Student: The target is a putative pre-16S rRNA nuclease from an Acidimicrobiia bacterium: MTDRRLIGLDMGLRRVGVAVTAGAIALARETVDRDDALKALHDLCDEIDPEWIVVGLPVSLDGSETDSAAEARRFGLDVARGTGRTVVFWDERFTSVMAARELGAAGTTGSRRKAATDQVAAAIVLQAYLDGTRT

The starting minibinder is: SAFSIGPLKVRFLPGGKLEIVVDFDAEGDLSDDELSELIAFFSSFNFDEETFEELASRPEGVSSDELVRLLEKQANKENSPERIARFKEILDAR

Predicted complex (target, then binder):
């Protein structure tokens, strides 16, 4: 079994949730202020030497442009340039992640964000990517 | 299958999934604005399921011409011809 070394990111308004792979699963790692994200990612890239950095795209179900999607794209490009690593944007519209987020948003995670919540969201995005790119 | 232009690579995966890859080590002739527009196009375009699964099922890459042709067939269903025309403009400028 081949284990992938990946970082997952979920960009919020003021903070960035960070997840990493552990074997075949995604684990929440930390939440950082947006202004500190590139420095933290540089350090994390040195630590784990990731294959890719995965950035979730929070697009609407009807495909319309949102401020959150535009910010995530800009952030992902900043990460690619700032770290020199390949960035993969993961479109959540057509995956089980969107269905799970719809159910979870009705619960707690999407309506009340805390530092721990942001890194859990990053883990969900990274896990969806792992599952979606597996045979 | 995959579509590539400069530092951007888009893979169409089974089940309606998109893998949008940016690697500035490859080729860097797209501006950040053009990259953001292309990423937005792929992430917000409403591919019909039949077209998407056809793209995903191919073993080889998708050329710019073939992709534009497939997208133009969908213009009557959902997205404006203006979005497809802008996409083509970015491709042709390369």

Tutor: All structures and binding effects here are computed, and no binder has been made or tested.

Student: Binder L18, on strand 3, grazes target F89, W90 and D91, while loop residue K77 has no steady partner. Are L18I and K77D worth synthesizing for tighter binding?

Tutor: Likely so: predicted binding improves, making this the working design. I18 brushes target F94 instead of D91, and D77 stays unengaged. Isoleucine may suit the strand, but neither substitution is isolated.

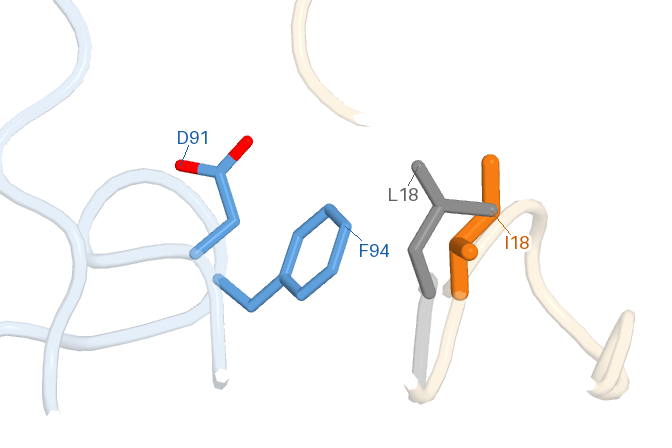
L18I near target D91 and F94, with the old side chain gray, the new orange and target residues blue. Throughout, dashed lines are the polar contacts of just the one model drawn; the description keeps to bonds found in a majority of the models.

Student: Loop residue D23 rests on target T86, and helix 3's K73 has no steady contact. Are D23R and K73S bad news?

Tutor: No, the prediction is neutral, so the working design stays. R23 adds a hydrogen bond to T86, without evident benefit.

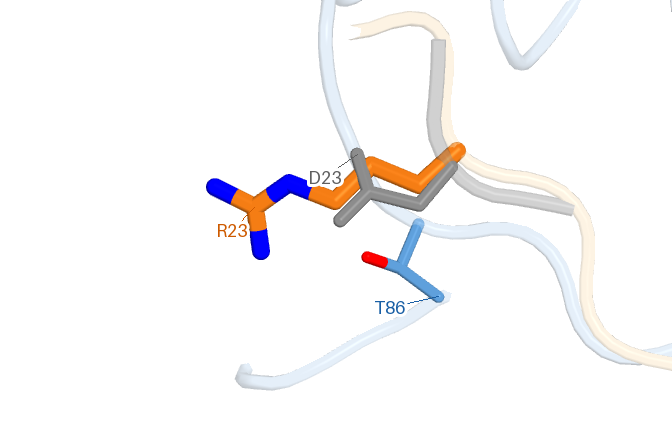
D23R beside target T86.

Student: On the strands, L13 touches target W90 and V21 touches V88. Do L13Y and V21W gain or lose affinity?

Tutor: They are predicted to lose it. W21 adds target W52 and T86, but Y13 lets go of W90, which may cost more.

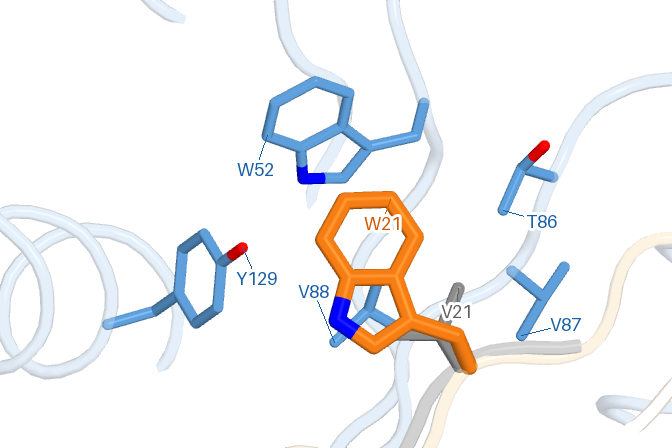
V21W near target W52, T86 and V88.

Student: D23 meets target T86, and helix 1's I39 meets R73 and F89. Do D23K and I39M improve recognition?

Tutor: No, predicted recognition is unaffected. Both keep their partners and M39 adds target L77, though binder A40 loses R73. Methionine seemingly substitutes adequately.

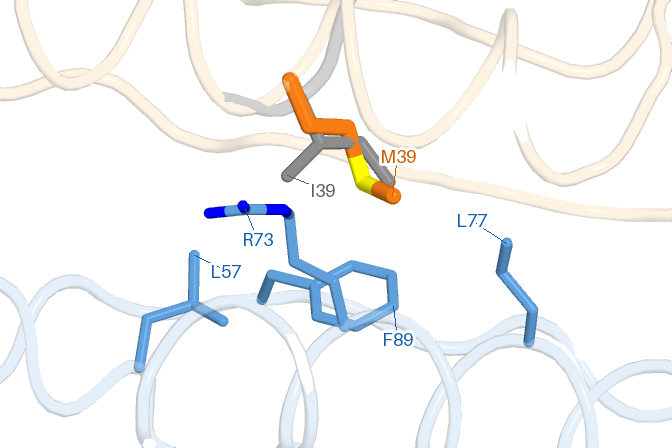
I39M near target R73, L77 and F89.

Student: In helix 1, L35 lies against target L77, and I39 against R73 and F89. Are L35M and I39V favourable?

Tutor: Unfavourable, by prediction. Both retain their partners, while binder D32 leaves target L77. The contacts offer little explanation.

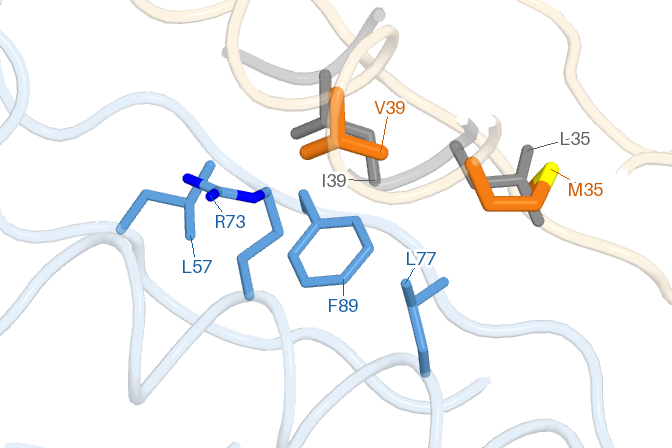
I39V and L35M near target R73, L77 and F89.

Student: Strand 3's E19 touches target V88 and hydrogen-bonds to Y129. Helix 1's D32 touches L77 and salt-bridges R81, near D78. Do E19T and D32E tighten or loosen binding?

Tutor: They loosen it in the model. T19 reaches target W90 but loses Y129. E32 loses L77 and the salt bridge while remaining near negative D78. Either loss could matter.

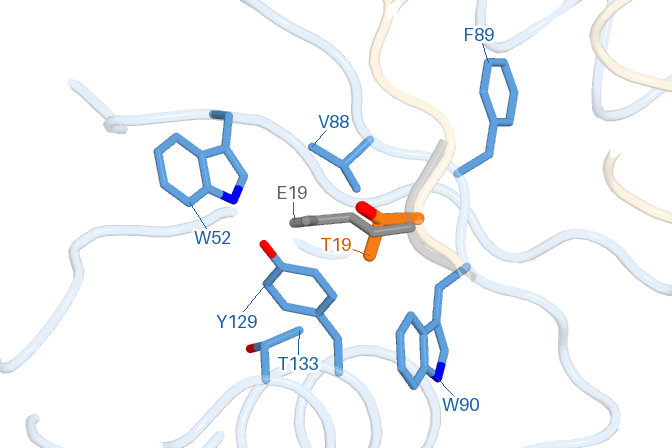
E19T near target V88, W90 and Y129.

Student: I20 pairs backbones with target F89 and presses against it, loop residue F24 covers A80 and R81, and D32 bridges to R81. Is I20D, F24M and D32E worth making?

Tutor: No, predicted binding is far worse, with no reliable placement. Burying aspartate against phenylalanine is plausibly costly, though all three could contribute.

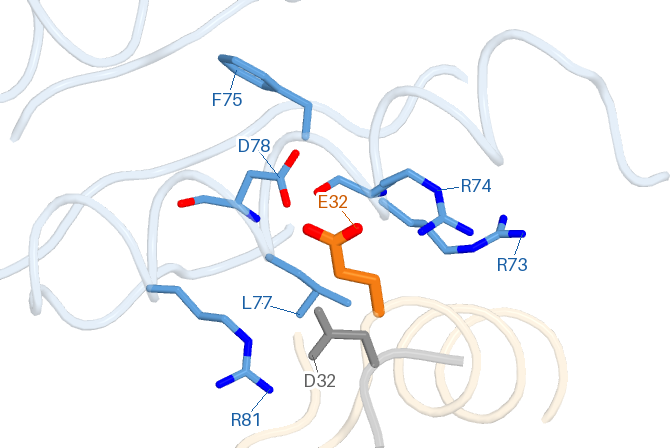
D32E, overlaid on the working design's pose, near target L77, D78 and R81.

Student: Strand 3's K17 touches target W90 and F94. V22 touches L77 and F89 and pairs backbones with V87, while D23 meets T86. Do K17L, V22N and D23Y spell trouble?

Tutor: Yes, predicted binding suffers. L17 adds target G132 and Y23 moves to W52. N22 keeps only the backbone bond, and binder F24 loses A80 and R81. Asparagine probably suits this greasy patch poorly.

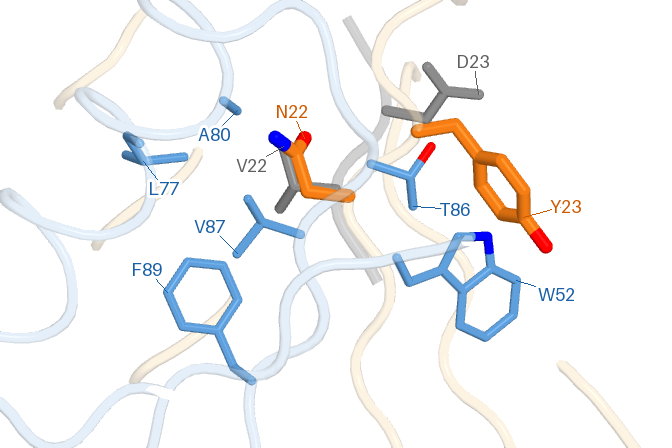
V22N and D23Y near target W52, L77, V87 and F89.

Student: Strand 2's K9 has no steady partner, K17 touches target W90 and F94, and helix 1's S44 grazes G63. How does affinity fare with K9S, K17L and S44T?

Tutor: It is expected to rise, and this becomes the working design. L17 adds target G132, T44 settles against G63, and S9 stays unengaged. Leucine plausibly suits the aromatic patch, though the credit cannot be divided.

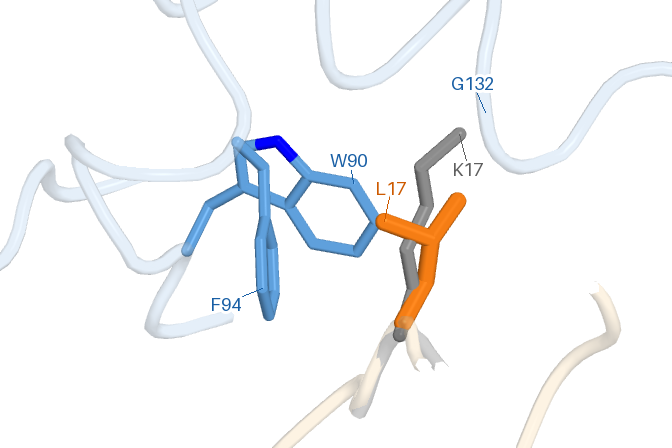
K17L near target W90, F94 and G132.

Student: E19 now touches target W52 and bonds to Y129. Helix 1's S36 hydrogen-bonds to R73, and I39 touches R73 and F89. Do E19L, S36R and I39W improve recognition?

Tutor: No, predicted recognition worsens greatly, leaving no trustworthy pose. Tryptophan may crowd the interface, and arginine may repel target R73 and R74.

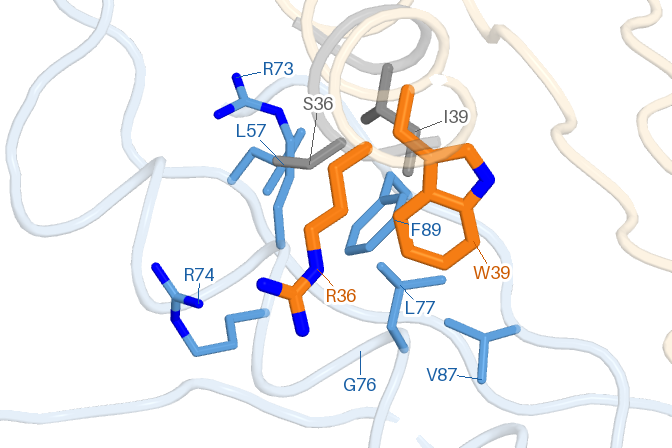
I39W and S36R near target R73, R74 and F89.

Student: Strand 1's S4 has no steady partner, I18 grazes target F89, W90 and F94, and S36 bonds to R73. Are S4E, I18Y and S36E favourable?

Tutor: They are predicted to be unfavourable. Y18 hydrogen-bonds to target D91 and E36 salt-bridges R74, but the R73 bonds vanish, along with contacts from binder V21, D23 and F24. The new bonds apparently cannot compensate.

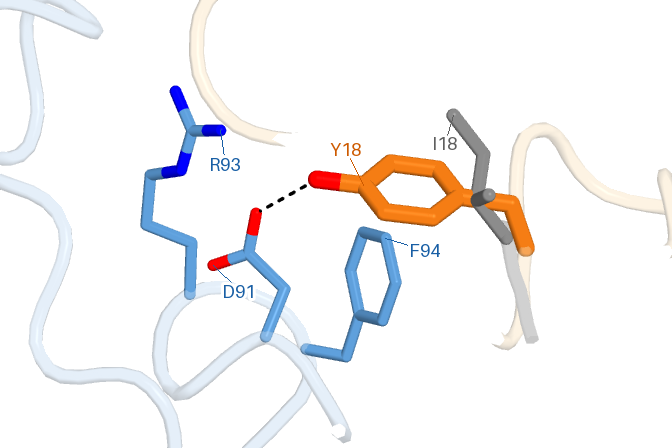
I18Y near target D91 and F94.

Student: L17 touches target W90, F94 and G132, and S36 bonds to R73. With L17R and S36V, is binding tighter or looser?

Tutor: Looser, the model suggests. R17 keeps only W90, and V36 touches target R73 and R74 without hydrogen bonding. Either loss could explain it.

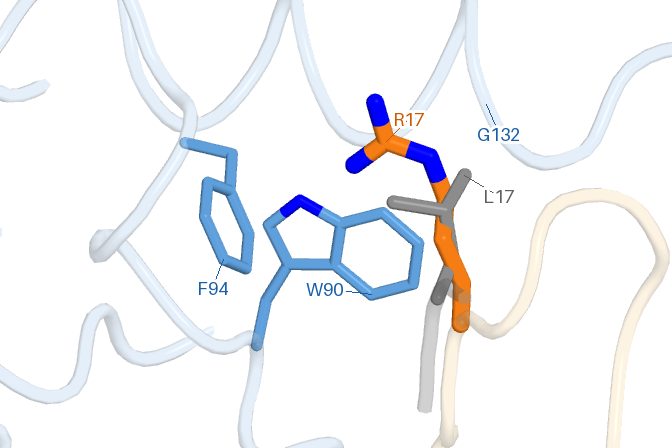
L17R near target W90, F94 and G132.

Student: L17 has those same three partners, and T44 rests on target G63. Would L17M and T44V merit synthesis?

Tutor: No, they are predicted to bind worse. Every partner is retained, so the contacts don't explain it.

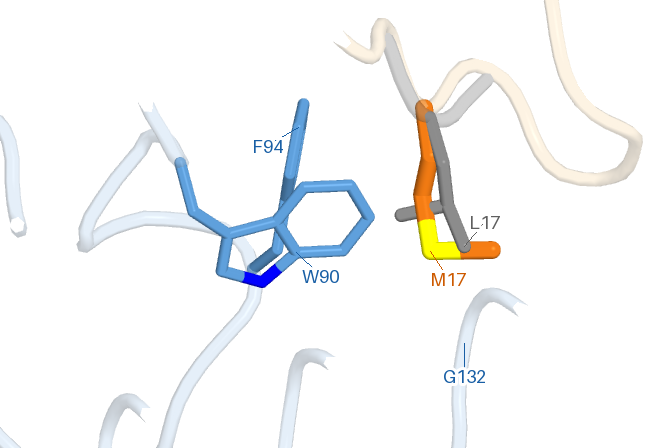
L17M near target W90, F94 and G132.

Student: Helix 1's A40 touches target R73, and L17 covers W90, F94 and G132. Are L17I and A40M bad news?

Tutor: Yes, computed binding drops. M40 adds target E65, but I17 keeps only W90, which binder L13 loses. Branching beside the backbone may fit position 17 poorly.

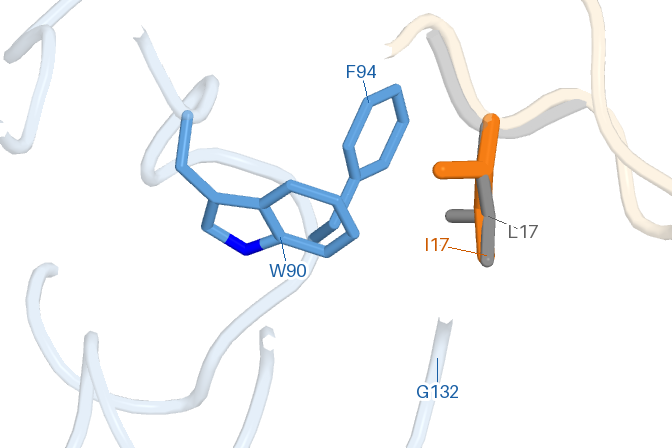
L17I near target W90, F94 and G132.

Student: L17 covers that patch, I18 grazes target F89, W90 and F94, and L35 touches L77. Assess affinity with L17Y, I18L and L35K.

Tutor: A loss is predicted. Y17 trades target F94 and G132 for E92 and T95, L18 pairs backbones with D91, and K35 stays on L77. Binder V21, D23 and F24 lose contacts, suggesting a shifted strand.

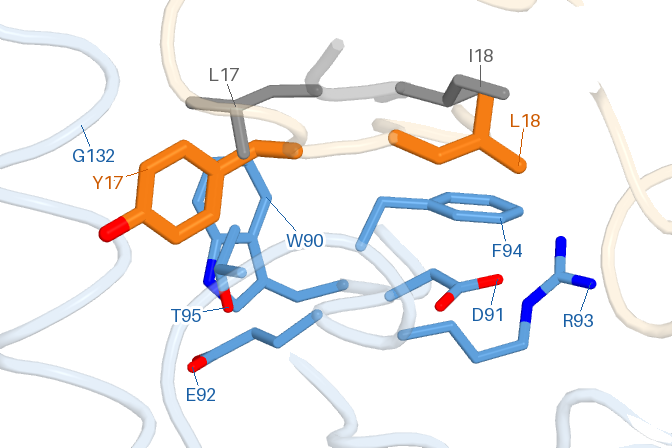
L17Y and I18L near target W90, D91, E92 and T95.

Student: E19 touches target W52 and bonds to Y129, while D23 meets T86. Do E19R and D23R aid recognition?

Tutor: No, it looks unchanged in the prediction. R23 keeps T86, and R19 lies against target W52, V88 and Y129 without the hydrogen bond. Reach may matter more than charge at 19.

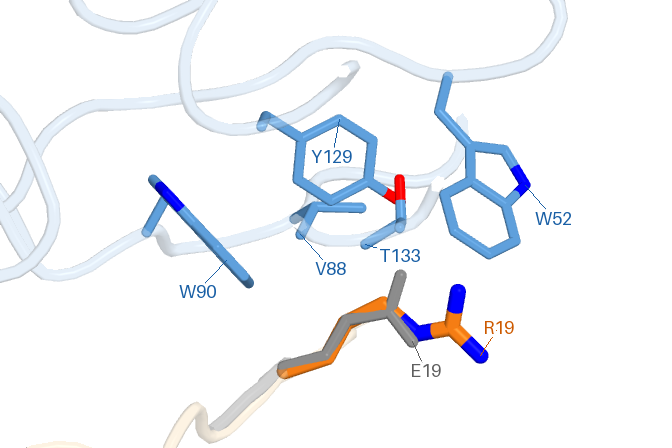
E19R near target W52, V88 and Y129.

Student: V21 touches target W52 and V88, and I39 touches R73 and F89. Are V21A and I39V favourable or unfavourable?

Tutor: Neither, by prediction. A21 only skims the target strand, and V39 keeps its partners. Valine seems tolerable at 39, which casts suspicion on L35M in the earlier pairing.

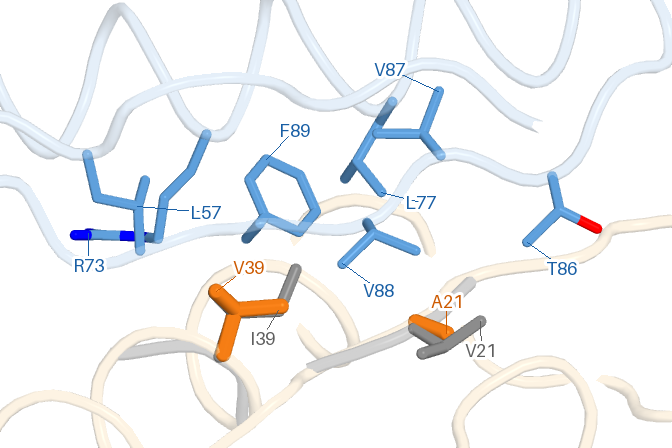
I39V and V21A near target R73, V88 and F89.

Student: L13 touches target W90, strand 3's G16 grazes F94, and I20 pairs with F89. Do L13T, G16I and I20Y tighten binding?

Tutor: They loosen it in the model. Y20 keeps F89 and adds target L57, but T13 and I16 have no steady partners. Losing W90 may hurt, as suspected with L13Y.

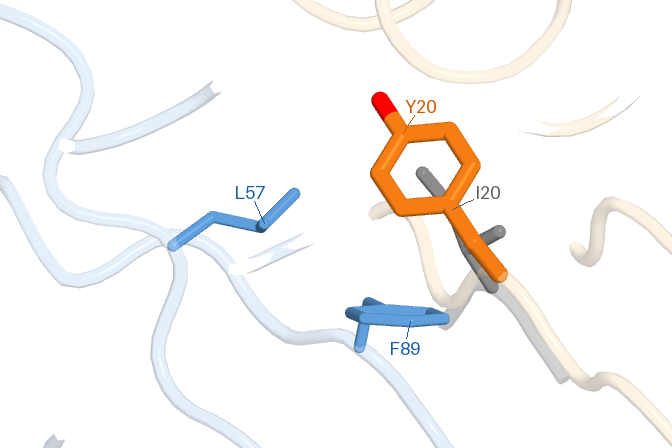
I20Y near target L57 and F89.

Student: V21 touches target W52 and V88, and A40 touches R73. Are V21L and A40F worth synthesizing?

Tutor: Probably not, as predicted binding holds level. L21 adds target T86, and F40 adds S64 and E65. These spots seem to accept bulk without rewarding it.

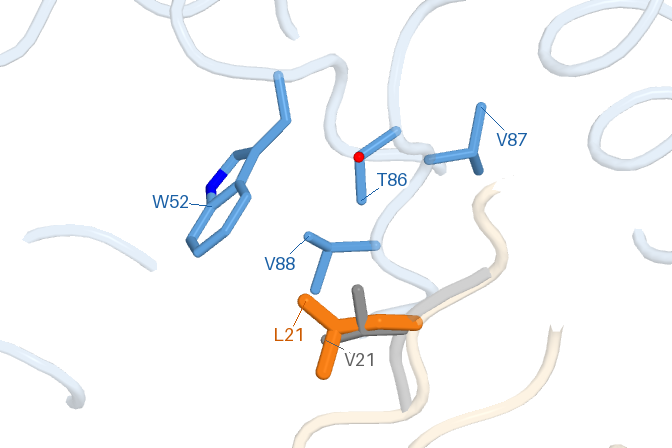
V21L near target W52, T86 and V88.

Student: Which design comes out best?

Tutor: The working design with K9S, K17L, L18I, S44T and K77D, predicted to bind better than the start: SAFSIGPLSVRFLPGGLIEIVVDFDAEGDLSDDELSELIAFFSTFNFDEETFEELASRPEGVSSDELVRLLEKQANDENSPERIARFKEILDAR

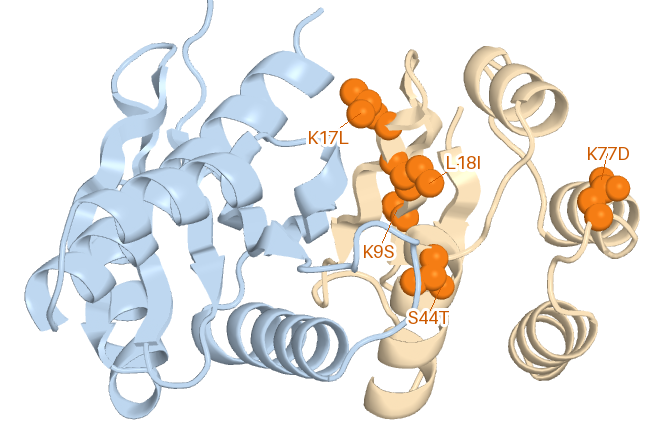
The final complex, target pale blue and binder pale orange, with substituted side chains as orange spheres.

Student: What does this target want from a binder?

Tutor: The predictions favor a strand whose I20 and V22 pair backbones with target F89 and V87, with nonpolar side chains there and at F24 covering F89, L77 and A80. They favor leucines at binder 13 and 17 against target W90, and a long side chain at 19 reaching Y129. On helix 1, they favor D32 bridging to target R81, S36 bonding to R73, leucine at 35 and a moderate hydrophobic residue at 39. Binder 21 and 23 look tolerant.

Since substitutions always come in groups, the warnings are inferences: avoid polar residues at 20 and 22, tryptophan at 39, and trading established contacts for new ones at the edges.